# A nanobody against an acidic patch on a DUF5615 protein

The surface covered by this nanobody combined a helix bearing alanine, leucine and valine with neighboring loops and several glutamates. It belonged to a DUF5615 domain-containing protein from a Chloroflexota bacterium. All structures and effects on binding described here were computed, and none was measured.

Target sequence: MRVKLDENLPLELKRLFMDSGHDADTVLDEGMGGASDSEVLAACLVEERVLVTQDVDFADIRAYSPGEYPGIIVFRLANQSRNTVMEVGTRLIRTLDRSSPEGHLWIVEDARVRIRD

Starting nanobody: QVQLVESGGGLVQAGGSLRLSCAASGFTDRIRAVAWYRQAPGKEREWVAAIIRRSGITRYADSVKGRFTISRDNAKNTVYLQMNSLKPEDTAVYYCNVKYRDSSGRFVDYWGQGTQVTVSA

Computed backbone of the complex, before any changes:
């Protein structure tokens, strides 16, 4: 699967995706640090990448209809430590083996994944 | 199904201008983005510019930024690429591409047949 990670996620998460056979890119790799939310999503659509982010603003379906994009995954964690993000990221990758986020919004919480459409 | 027709290619001297058109017909309401790609002989196809159908946000490759402008006419289901200050390096076949969401919710790419742009020194 092709993904784009936002600038707020640990860079080790990019390697986790790559080691699991995914094509991962980051907003920082493209020099898009500080880009607006709309610009990030436009890049994802053109590049056919699922957005992976901790920015809960992307979870606002009134602003960003999930069906307009290749997929949006938002980490909404009570514990935002690097270790927790990496543990949740590992579980997310196993979920991606069974399900596609294409055209959907996934809310990834500490213990579960929720789909918001 | 969507059908794409490119036009506007041709031969132009360096420093000149061309305007490419990509007219879409069929189930055009499902188009989410339109992009232009180009391919020179012996080279890989490269992305040039894109416009997001709903928001109108535009993106450009660094090599064309400031010289090319992508725009749309939604009433005609047509996207344009205005190419100014053309260089011999811009010589390529230019392809229209649409990011299309089919009835099952899957994203699919549709491609035009291409239009030749040749920029002479």

Residues are numbered sequentially along each chain, without an antibody numbering scheme. In the starting model, the binder's CDR2 and framework residue W47 lay against the target helix from S38 to E47. CDR1 reached target L45 and E68, while CDR3 extended toward E48, G67, Y69 and E102. Each mutant was made from the working design, the best one so far, and compared with it.

## The helix face and the CDR3 aromatic

The A50G mutant was predicted to bind worse. In CDR2, the alanine methyl group had rested against target V46, and glycine has nothing to put in its place. No reliable binding pose emerged, so a loss of packing or added backbone flexibility could only be inferred.

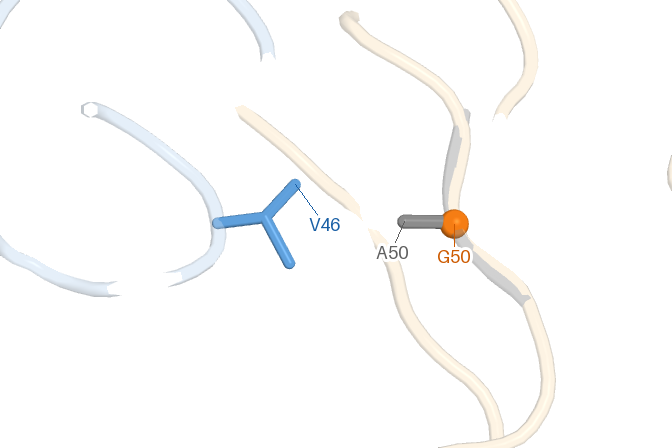
A50G beside target V46, overlaid on the earlier pose, with the old side chain in gray, the new residue in orange and the target in blue. Each close-up shows one of several predicted models, with close polar atoms joined by dashes; some don't hold up in repeat predictions, and the text doesn't count them.

A50K/F107V was also a poorer predicted binder. Lysine brought a long, charged chain to the position facing target V46. In CDR3, valine replaced a phenylalanine that had touched target L45, Y69 and E102 and made a backbone hydrogen bond to E102. The pose was uncertain, and either mutation could have been responsible.

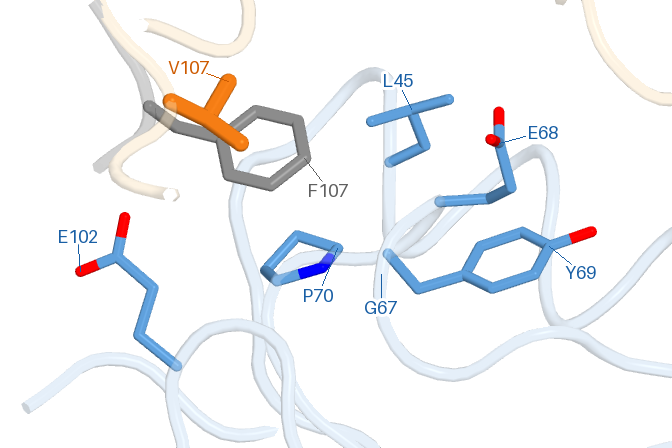
F107V overlaid on the earlier pose, near target L45, Y69 and E102.

F107Y alone was computed to be strongly unfavorable, with no dependable pose. Tyrosine keeps the ring and adds only a hydroxyl group. The space beside target L45 and Y69 may have offered that group neither room nor a hydrogen-bonding partner.

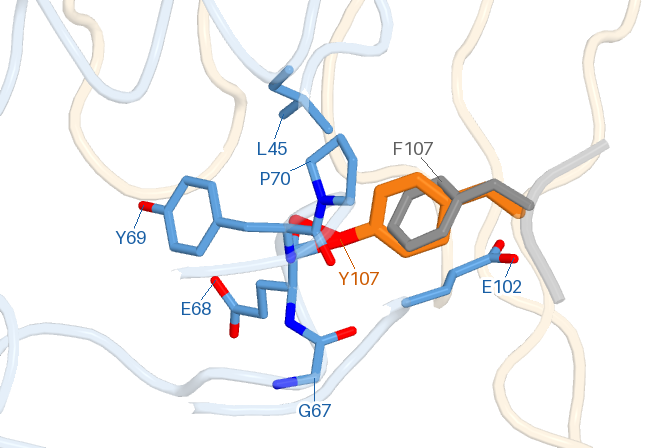
F107Y among target L45, Y69, P70 and E102.

## The rim around target G67 and E102

R32W/R101Y brought a large predicted loss. Binder R32, in CDR1, had leaned on target L45 and formed a salt bridge with E68, while R101, in CDR3, had hydrogen-bonded to the backbone of target G67. The mutant could not be placed reliably. Removing two positive charges beside an acidic surface was a plausible cause, though their effects could not be separated.

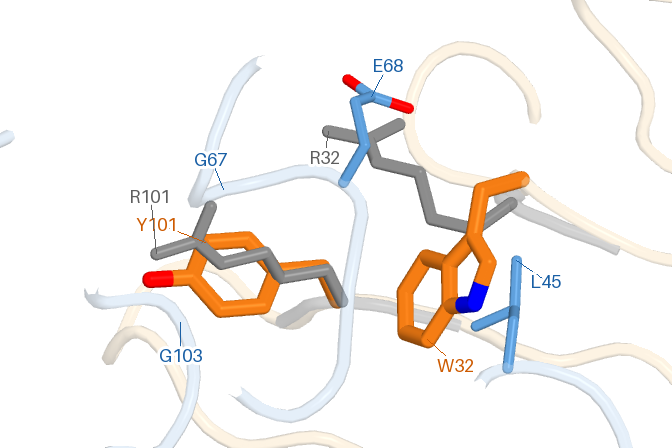
R32W/R101Y overlaid on the earlier pose, near target L45, G67 and E68.

F107H/D109E was expected to be a much weaker binder, and its pose was unresolved. Histidine put a smaller, more polar ring where phenylalanine had met target L45 and Y69. Binder D109 already sat near the like-charged target E48, and glutamate kept that charge on a longer arm, so both changes were potential liabilities.

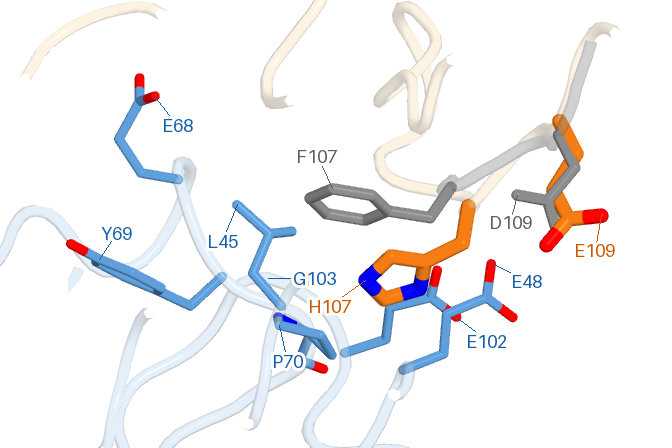
F107H/D109E overlaid on the earlier pose, near target L45, E48, Y69 and E102.

For R101Y/R106I, the prediction was much worse binding, again without a trustworthy pose. Tyrosine displaced the arginine that had bonded to target G67, whereas binder R106 had only grazed target E102. That made position 101 the likelier cause, although the mutant also shed positive charge at both sites.

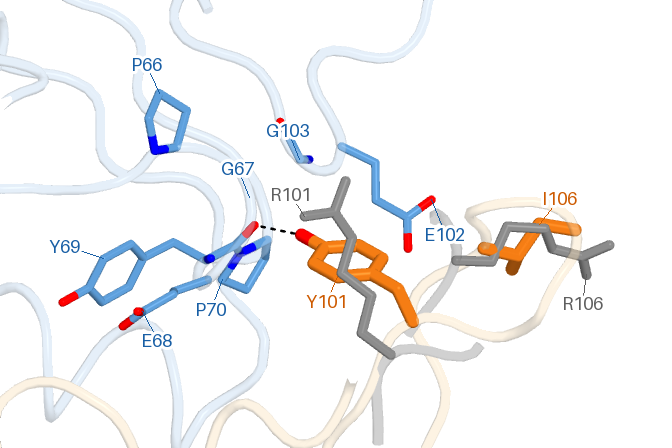
R101Y/R106I near target G67, Y69 and E102.

## CDR2 along the helix and toward target E68

I52A was computed to be unfavorable. The isoleucine had covered target A42 and L45, a nonpolar stretch of the helix. The mutant's pose was uncertain, but alanine was probably too short to span that surface.

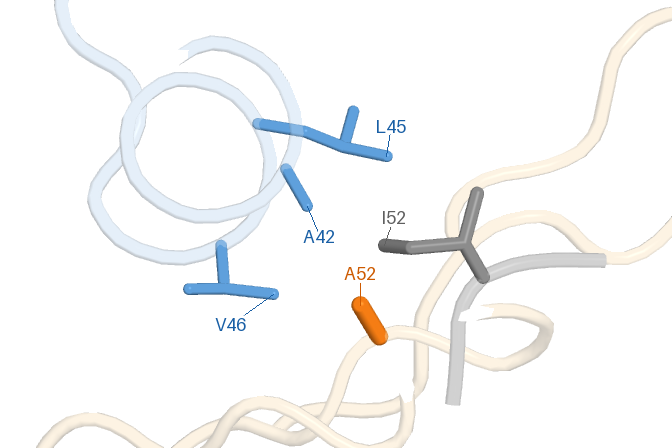
I52A facing target A42, L45 and V46.

R59Q produced a predicted loss. The arginine had lain across target A42 and A43 and ended in a salt bridge with target E47. Glutamine is shorter and neutral, so it could not supply that charge pairing, which may explain why no convincing pose was found.

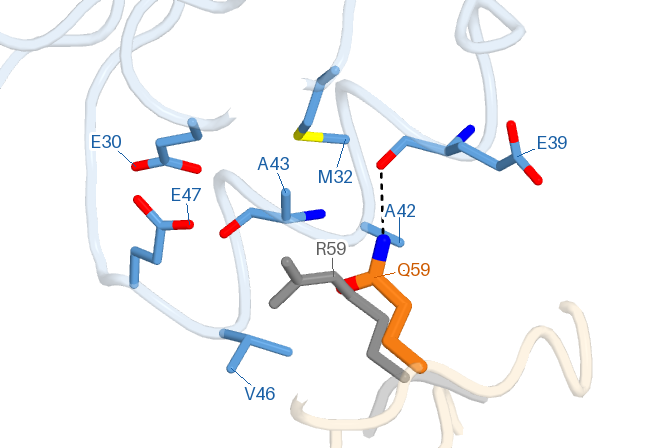
R59Q near target A42, A43 and E47.

R54K was predicted to bind better and became the working design. The arginine had both touched target E68 and formed a salt bridge with it. Lysine kept the contact and the positive charge, but the salt bridge was no longer seen. The contacts therefore did not explain the gain.

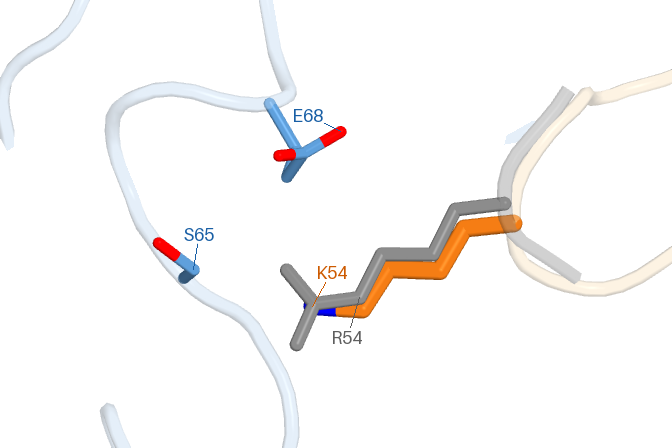
R54K beside target S65 and E68.

## CDR3 and the edge of the helix

K99R/F107M, made with K54 in place, was a far poorer predicted binder. In the working design, binder K99 touched target V46 and formed a salt bridge with E48, while F107 met target L45, Y69, P70 and E102. Arginine preserved the charge and methionine the hydrophobicity, yet no reliable pose remained. Shape may have mattered at either position.

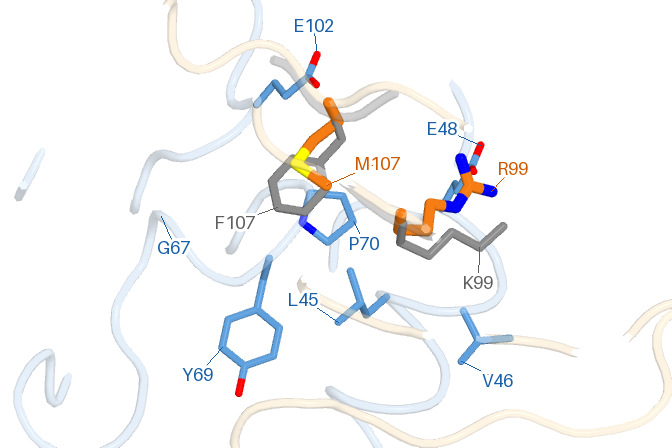
K99R/F107M overlaid on the earlier pose, near target L45, V46, E48 and Y69.

R106N left predicted binding about unchanged and was not carried forward. Asparagine, like the arginine before it, only brushed target E102. This CDR3 position appeared peripheral, with little need for a positive charge.

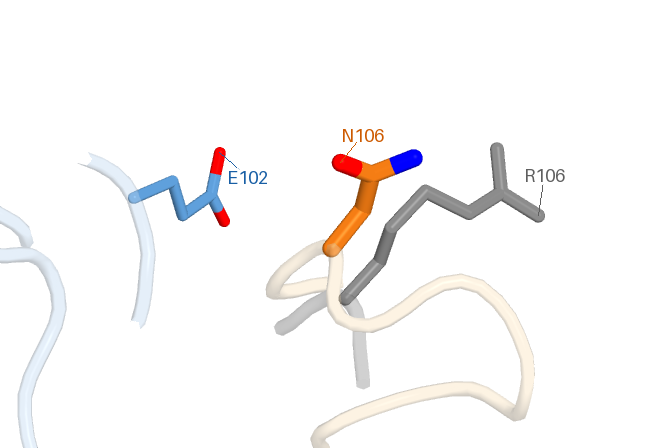
R106N beside target E102.

I52A/D109T was predicted to bind much worse, and its placement was uncertain. Threonine removed the negative charge near target E48, which might have eased repulsion, but alanine again cut back the side chain covering target A42 and L45. Since I52A had been unfavorable alone, this mutant said little about D109T itself.

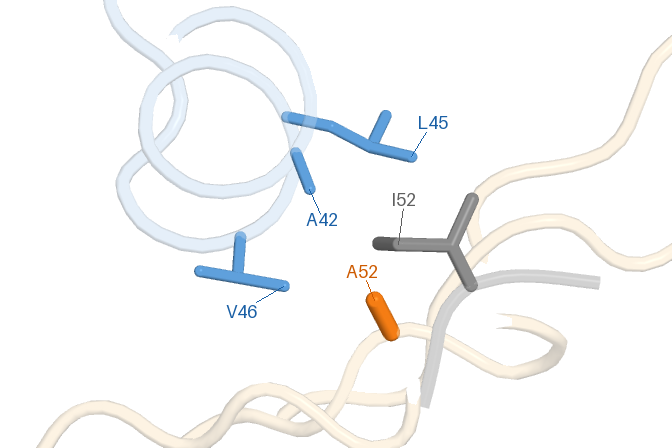
I52A against target A42, L45 and V46.

## Binder position 101 and its neighbors across the interface

I52V/R101F delivered a large predicted gain and became the working design. Valine still reached target A42 and L45, as isoleucine had. At position 101, phenylalanine gave up the hydrogen bond to target G67 and settled against target Y69 and G103, a setting that could suit a flat, nonpolar ring.

Other contacts shifted too. Binder R32 took over the hydrogen bond to the G67 backbone, and both it and binder A33 left target L45. Binder F107 lost touch with target Y69, and F107 and D109 came against target E48. The new aromatic contact was an appealing explanation, but neither mutation was tested alone, so the credit belonged to the pair.

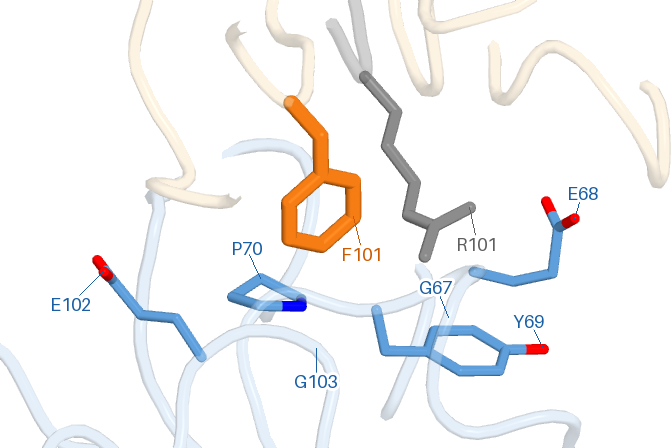
R101F among target G67, Y69 and G103.

R32H/F101E, built on the design carrying V52, K54 and F101, was computed to be highly unfavorable. Histidine is short and mostly neutral, a poor substitute for an arginine that engaged both target G67 and E68. Glutamate replaced the ring on target Y69 with a negative charge in an already acidic neighborhood. With no dependable pose, both explanations remained inferences.

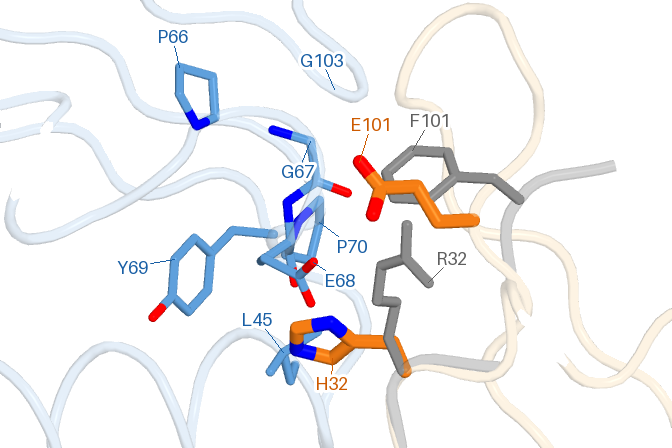
R32H/F101E overlaid on the earlier pose, near target G67, E68, Y69 and G103.

I57R/F101Y was expected to be a far weaker binder, and it adopted a different pose. In CDR2, I57 had rested on target S38 and A42, whereas the arginine formed a salt bridge with target E102. Y101 made no consistent target contact in place of those with Y69 and G103. Every mutant containing Y101 had now fared poorly, though always alongside another mutation.

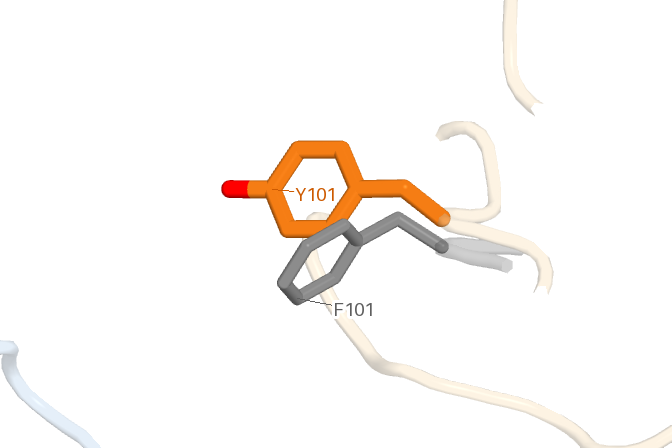
F101Y, with the previous binder overlaid on the new pose and no target residue close enough to be drawn.

## The nonpolar contacts around target A42 and L45

I57V/F107P gave a large predicted loss and no reliable pose. Valine shortened the side chain on target S38 and A42. Proline removed the ring that now lay against target L45, E48, P70 and E102, and it would also have constrained the CDR3 backbone. The earlier results at position 107 made proline the stronger suspect, without clearing valine.

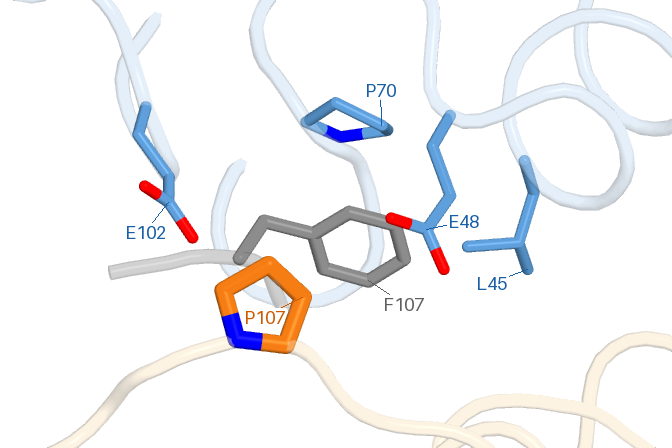
F107P near target L45, E48, P70 and E102.

V52A/K54R was predicted to bind far worse, with an uncertain pose. Alanine trimmed the side chain covering target A42 and L45, and arginine restored the original residue beside target E68. Each had been the less favored option in an earlier single comparison, so both may have contributed.

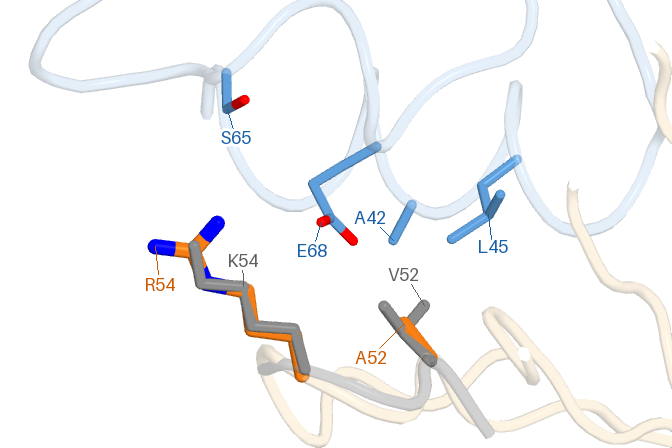
V52A/K54R near target A42, L45, S65 and E68.

R32F/F107K was a much poorer predicted binder and could not be placed with confidence. Phenylalanine at position 32 could reproduce neither the hydrogen bond to target G67 nor the salt bridge to E68. Lysine at position 107 offered a charge near target E48 and E102, but sacrificed the ring against L45 and P70.

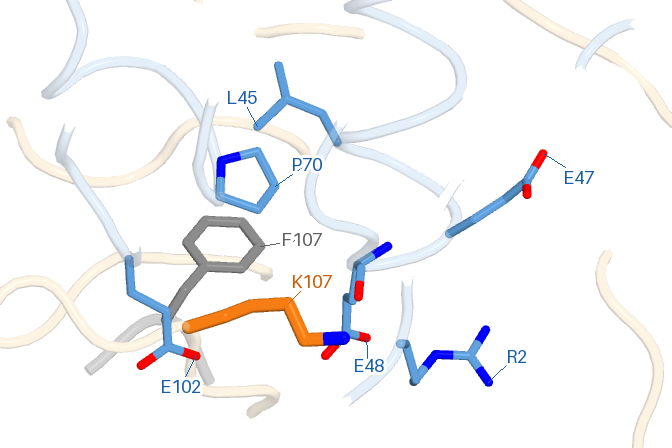
R32F/F107K shown at position 107, overlaid on the earlier pose near target L45, E48, P70 and E102.

## What this target wants from a binder

The best design carried I52V/R54K/R101F. It was predicted to bind far better than the starting nanobody, although its modelled interface was only moderately confident.

Final nanobody: QVQLVESGGGLVQAGGSLRLSCAASGFTDRIRAVAWYRQAPGKEREWVAAIVRKSGITRYADSVKGRFTISRDNAKNTVYLQMNSLKPEDTAVYYCNVKYFDSSGRFVDYWGQGTQVTVSA

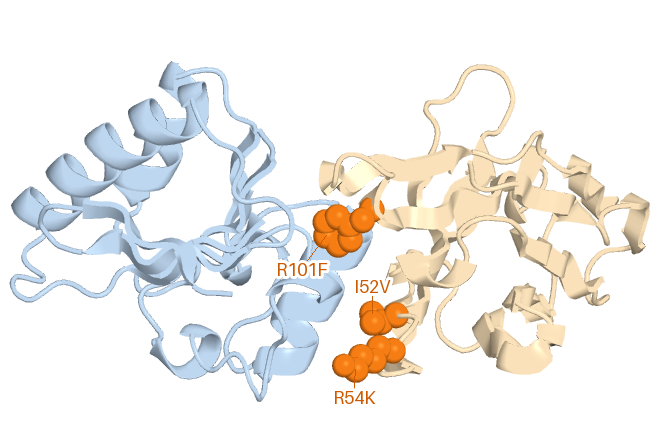
The final complex, with the target in pale blue, the binder in pale orange and the side chains that differ from the start as orange spheres.

The predictions favored nonpolar coverage of the target helix: binder W47 and A50 on V46, V52 on A42 and L45, and I57 on S38 and A42. They also favored two phenylalanines in CDR3, with F101 against target Y69 and G103, and F107 against L45, E48, P70 and E102. The evidence for V52 and F101 applied to them as a pair.

Around that core, the favored design set positive side chains against the target's glutamates. Binder R32 and K54 met target E68, R59 met E47, and K99 met E48. Support was most direct for K54 and R59, since positions 32 and 99 changed only in combinations and W47 was never varied. Position 106 tolerated asparagine, while the value of removing the charge on D109 remained open.

The predictions argued against shrinking binder position 50 to glycine or position 52 to alanine, and against replacing R59 with glutamine. Tyrosine at position 101 appeared only in weaker predicted binders. Above all, the predictions favored keeping F107, because every mutant that replaced it was computed to bind worse, even the one that added just a hydroxyl group.